A binder at this site had to meet charged, polar and nonpolar groups side by side: arginine, histidine, lysine and glutamate on helices, and aliphatic side chains and exposed backbone in the adjoining loops. The target was a family IA HAD hydrolase from Stomatobaculum.

Target sequence: MIKAIIFDLDDTLYNFKAAQRAGADAWAAYAKEQFQLPEEQTRREIEALIAEQAEKMGPIAASHNRVLRAELWLAKRNLPVFPHATALAERYWQALLDAMVPQEGAVEMLRDLQMRGFLIGIGTNMTAYVQYKKIEKLGLGDIVDFIVTSEECGVDKPLRHFFKYSAKKANETLARAGRAERIEMNEILFVGDSVKHDLEGAHAAKMQALLFDPENAHPEEEERIQRFSELPEVLKRLSAEM

Starting minibinder, 66 residues: MSNDERIEKIRELLEEYSDNPDIRLILERALEIAEDYDDGNEDAQEAIEDLFEDVEDMAEEWEKKR

The two are predicted to dock like this:
């Protein structure tokens, strides 16, 4: 029986792909204002840095850190790092936060799970500070029982340690609440939008997994939903199979 | 296994799999943990062992594709 459900945040509970474009636009606008650089070229350059930063820093939260990405970009342009690295990162994140739109049905679904007594967590590849700000912006602070960022645990999804760390934190959360329950790996459902990072990663760690695929990009995947209204039927099926 | 033994194992694996950037990056992370933490740190030991399991699976897939 599923006792805890852990959700990816970006592109699962809100529109990260669309919201990050607002962040990129704000970065490019700053670069135009401060350095007279072309906005479209700036967007292409910061997009290319995603892969470069990941290769340089590895499967850890530093690969997602926008201050460090800004430093890399400024250095390549031979521009001053101070105070521009923090200014770029702040403009990026503020614009992204302002552009956030909750995924359709997500908040209602999370409140329903809370009423049903599930332990609710977030598991996400990112630095902690900004992900906490996202949870606050979405109004989820009274629903989410715990969060694990890759910054806290030291590695990104899909690495096994991320999921084992998440299960440990779930049990620590129960203990802190005075509950004697122990949740096993196979009693955790991990829900996210990435086949590699969420579905395959959770399965490798012996969790149950569910792909959130609202655009039907993976019609071949057996363990998936397109709308959060489908989640109660999945939970019923998993309970019968366990 | 001691952290000195872990570090030696990681370095051997880095030599063997240096042409696979995903395996290399995971091994480099394991090396950082092994170098930064004492043998008595159970969380660090668990993290390193989990990283070894990830590398083992990736190495098996890599060898099949050759």
């Amino acid at each position: 029986m599923i006792k805890a459900i852990i959700f990816d945040l970006d592109d699962t509970l809100y529109n990260f792909k669309a919201a990050q474009r607002a962040g990129a636009d704000a970065w490019a606008a700053y670069a135009k204002e401060q350095f007279q650089l072309p906005e479209e070229q700036t967007r292409r350059e910061i997009e290319a840095l995603i892969a470069e930063q990941a290769e340089k820093m590895g499967p850890i939260a530093a690969s997602h850190n926008r201050v460090l990405r800004a430093e890399l970009w400024l250095a390549k342009r031979n521009l001053p790092v101070f105070p521009h690295a923090t200014a770029l990162a702040e403009r990026y994140w503020q614009a992204l936060l302002d552009a956030m739109v909750p995924q359709e049905g997500a908040v209602e679904m999370l409140r329903d799970l809370q009423m049903r007594g599930f332990l609710i967590g977030i598991g996400t590849n990112m630095t902690a500070y900004v992900q906490y700000k996202k949870i606050e912006k979405l109004g989820l602070g009274d629903i989410v029982d715990f969060i694990v960022t890759s910054e806290e645990c030291g590695v990104d999804k899909p690495l096994r340690h991320f999921f084992k760390y998440s299960a440990k934190k779930a049990n620590e959360t129960l203990a802190r609440a005075g509950r004697a329950e122990r949740i096993e790996m196979n009693e955790i459902l991990f829900v996210g939008d990435s086949v590699k990072h969420d579905l395959e990663g959770a399965h490798a760690a012996k969790m149950q997994a569910l792909l959130f695929d609202p655009e039907n990009a993976h019609p071949e995947e057996e363990e998936r939903i397109q709308r959060f209204s489908e989640l109660p039927e999945v939970l019923k099926r998993l309970s019968a199979e366990m | 296994m001691s952290n000195d033994e872990r570090i030696e194992k990681i370095r051997e694996l880095l030599e063997e799999y240096s042409d696979n950037p995903d395996i290399r990056l995971i091994l480099e992370r394991a090396l950082e943990i092994a170098e930064d933490y004492d043998d008595g740190n159970e969380d660090a030991q668990e993290a390193i062992e989990d990283l070894f399991e990830d590398v083992e699976d990736m190495a098996e897939e890599w060898e099949k594709k050759r």

All structures and binding changes were computed predictions, not laboratory measurements.

In the starting model, binder helix 2 laid L25, I26 and R29 against the target's E55 and loop residues, while the acidic helix 3 faced the target's R160, H161, K164 and K168. Each mutant was built from, and compared with, the best design so far, called the incumbent.

Consider first L25->K/R29->H/D43->E. It was predicted to hurt binding. Binder L25 had rested against target E55 and G58, R29 had touched I60 and hydrogen-bonded to the G154 backbone, and D43 had paired with K168. The mutant had no reliable placement, so it is only an inference that histidine fell short of the backbone that arginine reached.

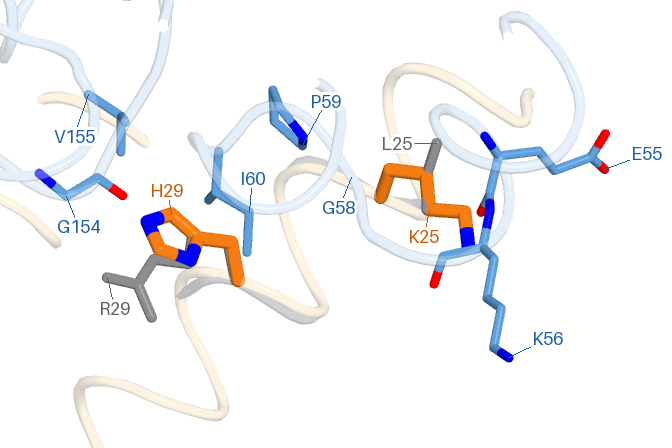
L25->K and R29->H laid onto the earlier pose near target E55, G58, I60 and G154, with old side chains gray, new ones orange and target residues blue. In every panel, a dashed line is a polar contact in that particular model; the text goes by what most predictions agree on, which may be fewer bonds.

For L25->Q/L51->Y/D54->M, the call was that predicted binding went sharply down. Binder D54 had formed a salt bridge with target R160 and a hydrogen bond to its backbone, a role methionine could hardly fill. Binder L51 had only grazed target V155 and L159, and the complex was too uncertain to show whether tyrosine fitted.

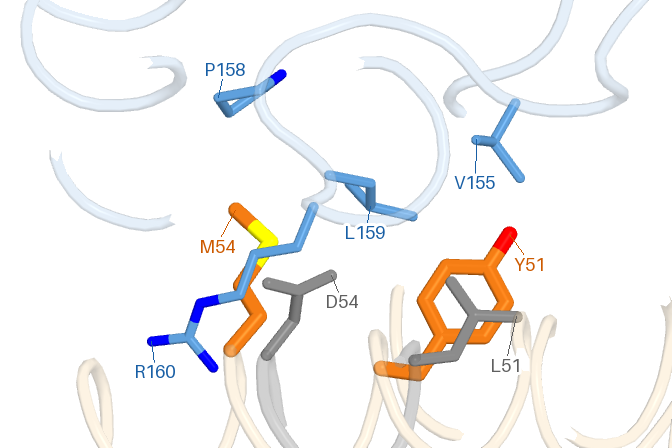
D54->M and L51->Y beside target V155, P158, L159 and R160.

The model suggested that E46->M/E53->I/D54->Y greatly hindered recognition of the target. Binder E46 had leaned on target H161, while E53 and D54 had both paired with target R160. No dependable pose emerged, plausibly because the arginine had lost much of its countercharge.

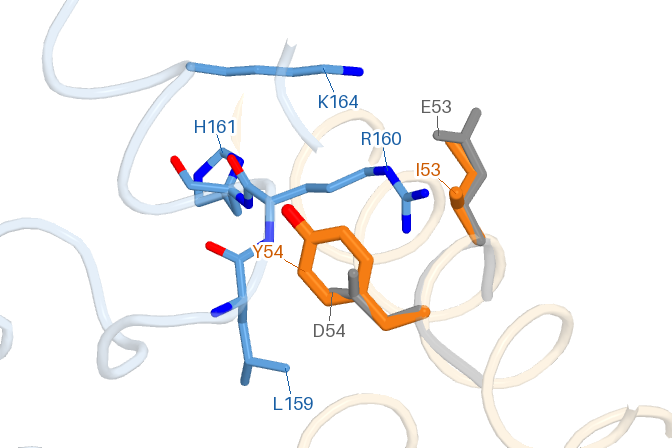
D54->Y and E53->I overlaid on the earlier pose, with target L159, R160, H161 and K164.

The binder was changed by E46->Q/A47->S/L51->V, and the outcome was a steep decline in predicted binding. Binder E46 and A47 had lain against target H161, with L51 at the fringe of the interface. Those modest contacts did not readily explain why the binder could no longer be placed, though serine and valine both favor helices less than the residues they replaced.

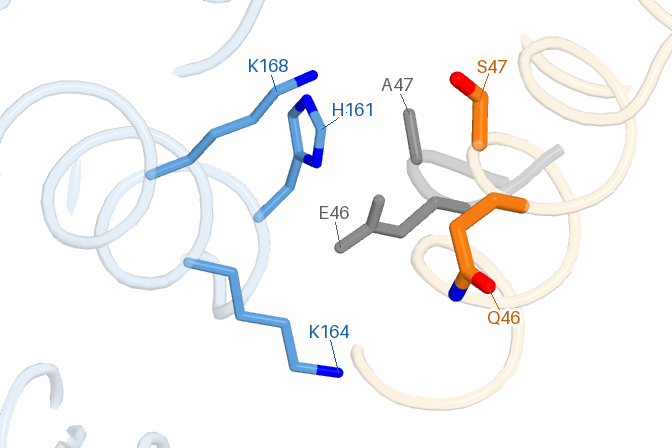
E46->Q and A47->S near target H161, K164 and K168.

Take L25->K/A47->M/D50->Y. It badly hurt modelled binding and left the pose unresolved. Besides altering the binder's contacts with target E55, G58 and H161, it removed the D50 carboxylate, which had hydrogen-bonded to H161 and formed a salt bridge with target K164. A bulky neutral ring may have been unable to serve both partners.

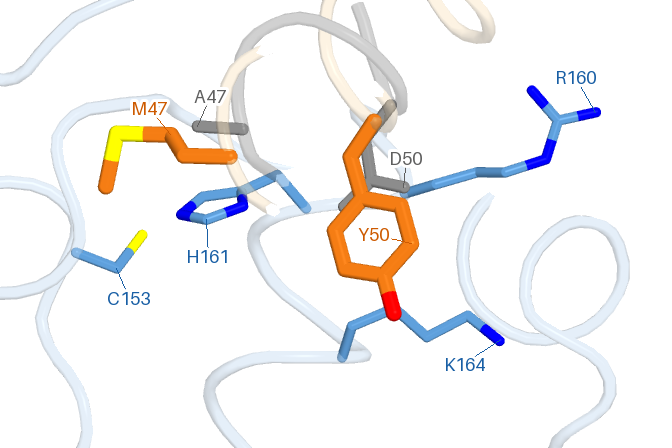
D50->Y and A47->M with target C153, R160, H161 and K164.

The call for D43->Y/D50->G/D57->E was that computed binding fell a long way. The original binder aspartates had paired with target K168, K164 and R160, respectively, and only position 57 kept its charge. Weaker attraction or a helix loosened by glycine could have been responsible, but there was no trustworthy complex to inspect.

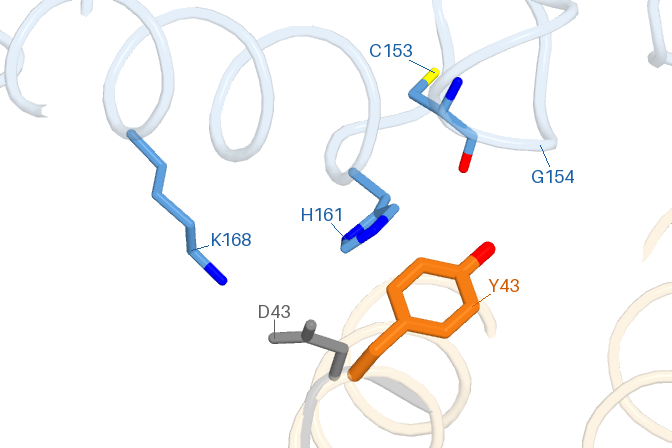
D43->Y superimposed on the earlier pose near target C153, G154, H161 and K168.

Modelling indicated that R24->K/D43->R/D54->S strongly impaired recognition. Binder R24 had made no lasting contact, so the other mutations were likelier causes. Arginine at 43 put a positive charge where target K168 had met a negative one, and serine at 54 gave up a salt bridge to target R160. The new contacts could not be established.

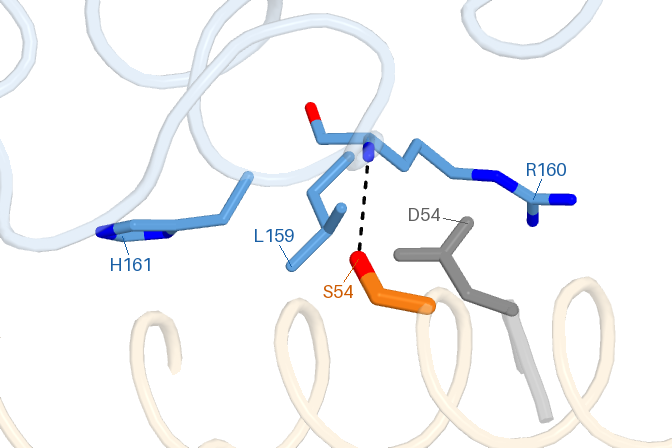
D54->S beside target L159, R160 and H161.

With L25->I/E46->Q/E53->Q, the outcome was a large drop in expected binding. Glutamine preserved the size of the binder's glutamates beside target H161 and R160 but removed their charge, while isoleucine changed the shape offered to target E55 and G58. Either effect could have mattered, and the binder found no convincing orientation.

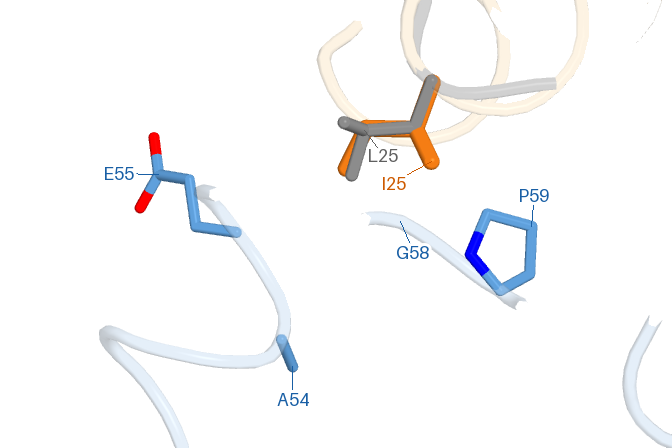
L25->I laid onto the earlier pose beside target A54, E55, G58 and P59.

Now consider A47->Q/D50->E/L51->I. It was predicted to hurt binding severely, and its placement was uncertain. Binder position 50 stayed acidic, but the longer glutamate may have misaligned with target H161 and K164. A polar glutamine beside H161, or the reshaped side chain at binder position 51, could equally have contributed.

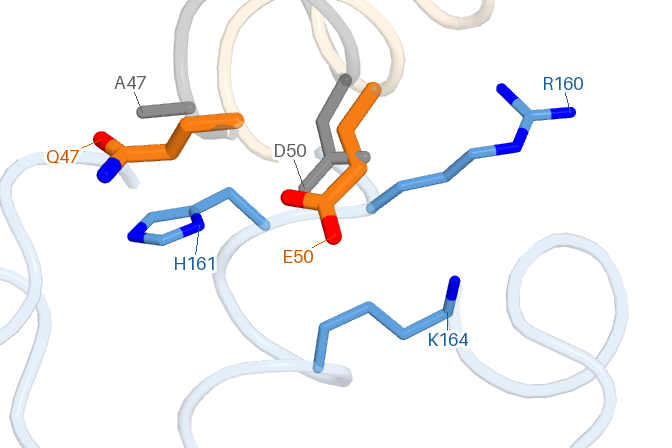
D50->E and A47->Q facing target R160, H161 and K164.

For L25->K/A47->M/D50->N, predicted binding was about flat, and the starting design remained the incumbent. Binder K25 gained a salt bridge to target E55 but lost leucine's contact with G58, and M47 lay against target H161. Binder N50 hydrogen-bonded to target H161 and K164 without the former salt bridge. This mutant differed from L25->K/A47->M/D50->Y only at position 50, so asparagine suited that spot far better than tyrosine, probably by preserving aspartate's size and hydrogen bonding.

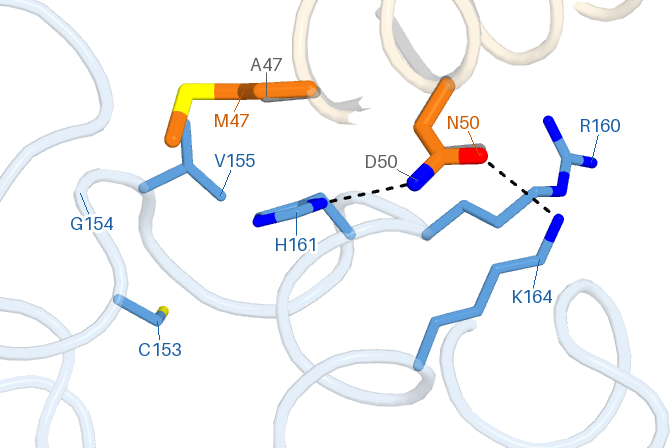
D50->N and A47->M among target V155, R160, H161 and K164.

The model suggested that P21->K/L25->Q/A47->L greatly enhanced recognition, and this mutant became the incumbent. Where proline had made no steady contact, binder K21 formed a salt bridge with target E55. Binder Q25 traded leucine's packing for hydrogen bonds to the backbone of target A54 and E55. Binder L47 reached target V155 as well as H161, and D50 added contact with target R160. The new ion pair and fuller nonpolar packing were both plausible contributors, though neither was tested alone.

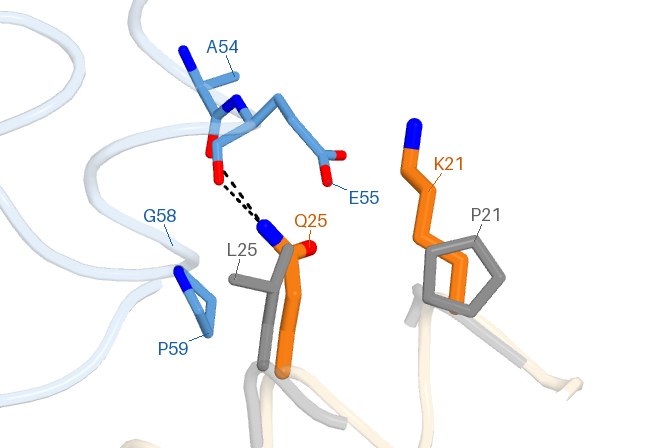
L25->Q and P21->K beside target A54, E55, G58 and P59.

The incumbent then received E28->K/I33->V/E49->A. Predicted binding improved, and all three mutations were carried forward. None of these positions consistently touched the target before or after, so the contacts did not explain the gain.

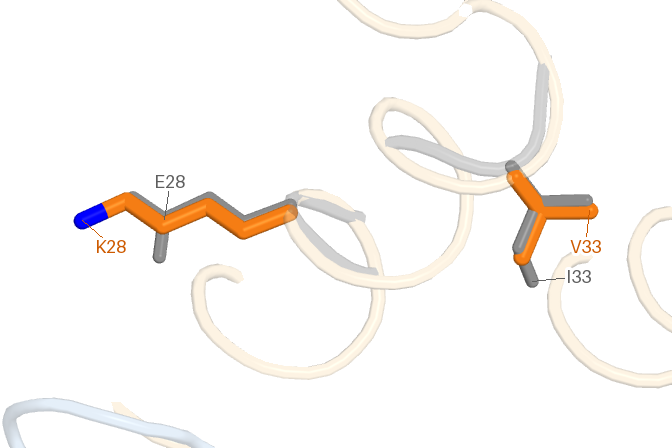
E28->K and I33->V, with no target residue close enough to be drawn.

Turn to I26->Y/E46->T/D50->F. It hurt computed binding badly, leaving no credible pose. Binder I26 had nestled against target L159, and E46 against H161. Phenylalanine could offer none of binder D50's polar bonds to target H161 and K164, which echoed the earlier tyrosine result, although the accompanying mutations may have shared the blame.

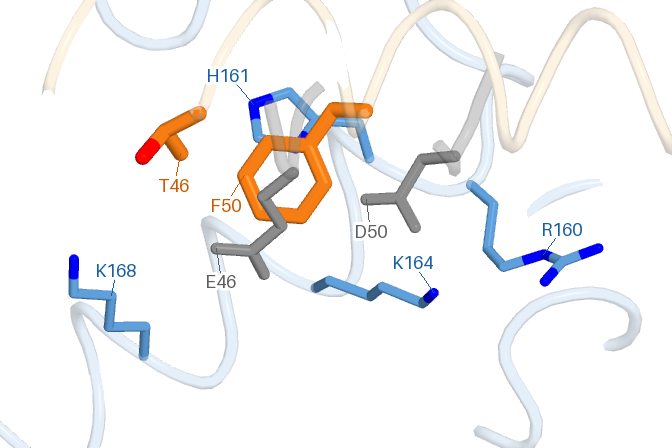
D50->F and E46->T near target R160, H161, K164 and K168.

The call for R24->K/I26->S/L47->A was that modelled binding went far down. Binder S26 only brushed target L159, and A47 kept H161 but lost V155. Binder position 24 also lost a faint touch on target E55, while Q25 gained contact with G58. Shrinking the hydrophobic side chains seemed the likeliest cost, since both had covered aliphatic loop residues.

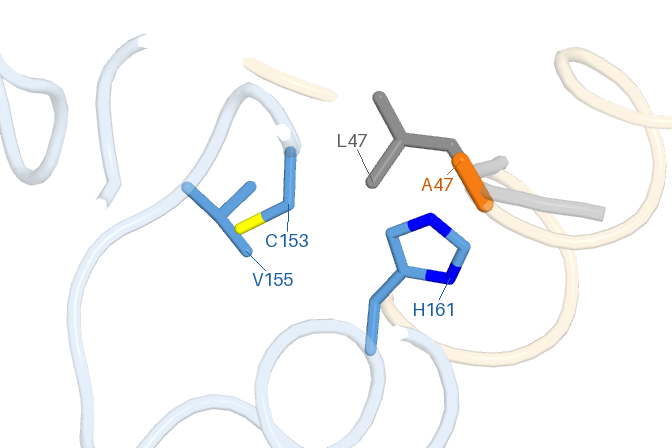
L47->A beside target C153, V155 and H161.

According to the model, Q25->L/D36->A/Y37->S enhanced recognition, making it the new incumbent. Restored binder L25 lay against target E55 and G58, replacing glutamine's hydrogen bond to the E55 backbone. Binder positions 36 and 37 had no steady contact in either form. This hinted that glutamine had not driven the earlier gain, without isolating leucine's effect.

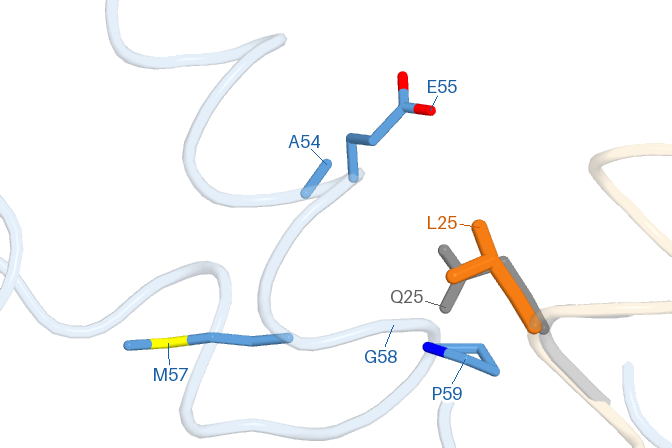
Q25->L next to target A54, E55, M57, G58 and P59.

The binder was altered by E32->R/A34->L/A59->G, and the outcome was a decline in predicted binding. Neither the old nor the new residues held contact with the target. Crowding by leucine or a helix weakened by glycine was possible, but the interface offered no explanation.

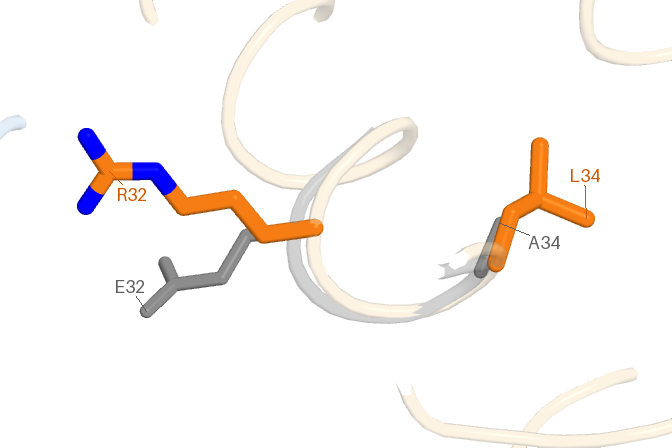
E32->R and A34->L, with no target residue near enough to appear.

Consider R29->Y/D50->N/E61->K. It was predicted to hurt binding. Binder Y29 kept arginine's contact with target I60 and its hydrogen bond to G154, and added packing against G154 and V155. Binder N50 swapped the salt bridge to target K164 for a hydrogen bond, and E53 picked up that pairing. Binder L25 lost target G58, while position 61 stayed out of contact. The added packing brought no net benefit, perhaps because charge at 50 was worth more.

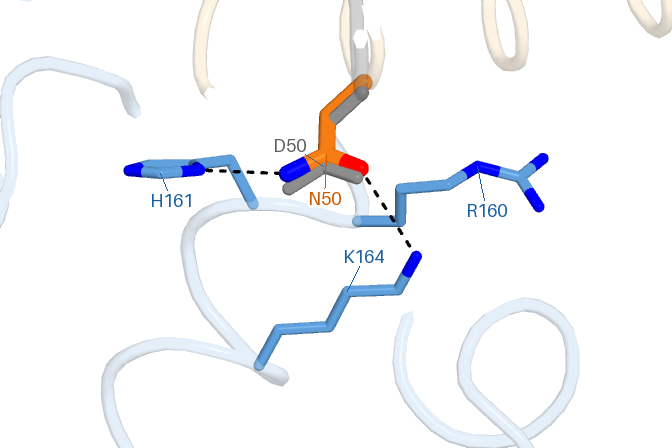
D50->N facing target R160, H161 and K164.

For D50->E/E53->H/D57->W, the call was that expected binding went steeply down. Binder E53 and D57 had both formed salt bridges with target R160, which neither histidine nor tryptophan could reproduce. Glutamate at binder position 50 again came with other mutations, and without a reliable pose its share remained unclear.

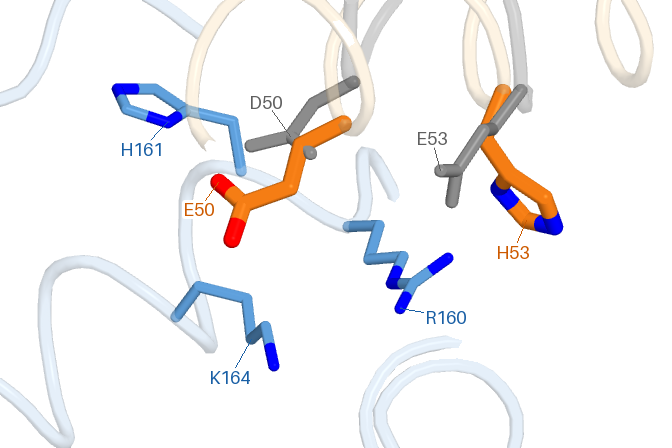
D50->E and E53->H beside target R160, H161 and K164.

The best design was the incumbent established by Q25->L/D36->A/Y37->S. It differed from the start by P21->K/E28->K/I33->V/D36->A/Y37->S/A47->L/E49->A and was predicted to bind far better, with a confidently modelled interface.

Final sequence: MSNDERIEKIRELLEEYSDNKDIRLILKRALEVAEASDDGNEDAQELIADLFEDVEDMAEEWEKKR

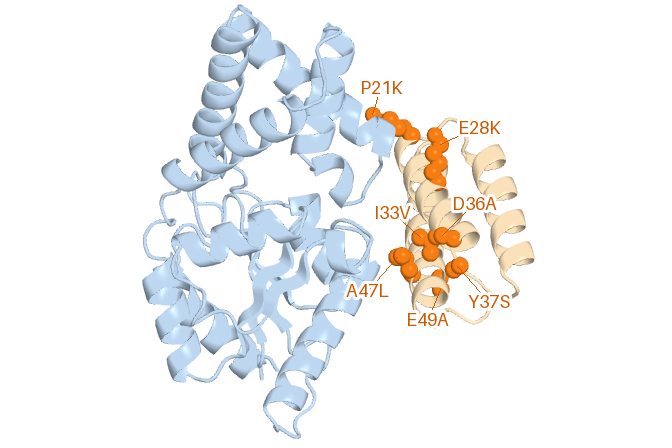
The whole final complex, with the target pale blue, the binder pale orange and side chains that differ from the start as orange spheres.

The predictions favored an acidic face on binder helix 3: E53, D54 and D57 around target R160, D50 at H161 and K164, and E46 at H161 and K168. Binder position 50 appeared to need a short polar side chain, with aspartate retained and asparagine tolerated in one combination. Hydrophobic bulk was favored alongside these charges, with binder I26 on target L159 and binder L47 on V155 and H161. On helix 2, the preferred binder paired K21 with target E55, set L25 against E55 and G58, and used R29 to reach I60 and the G154 backbone.

Because mutations came in groups, these preferences were mostly inferences. Within that limit, the predictions argued against removing the acids around target R160, putting a ring, glycine or glutamate at binder position 50, or shrinking binder positions 26 and 47 together.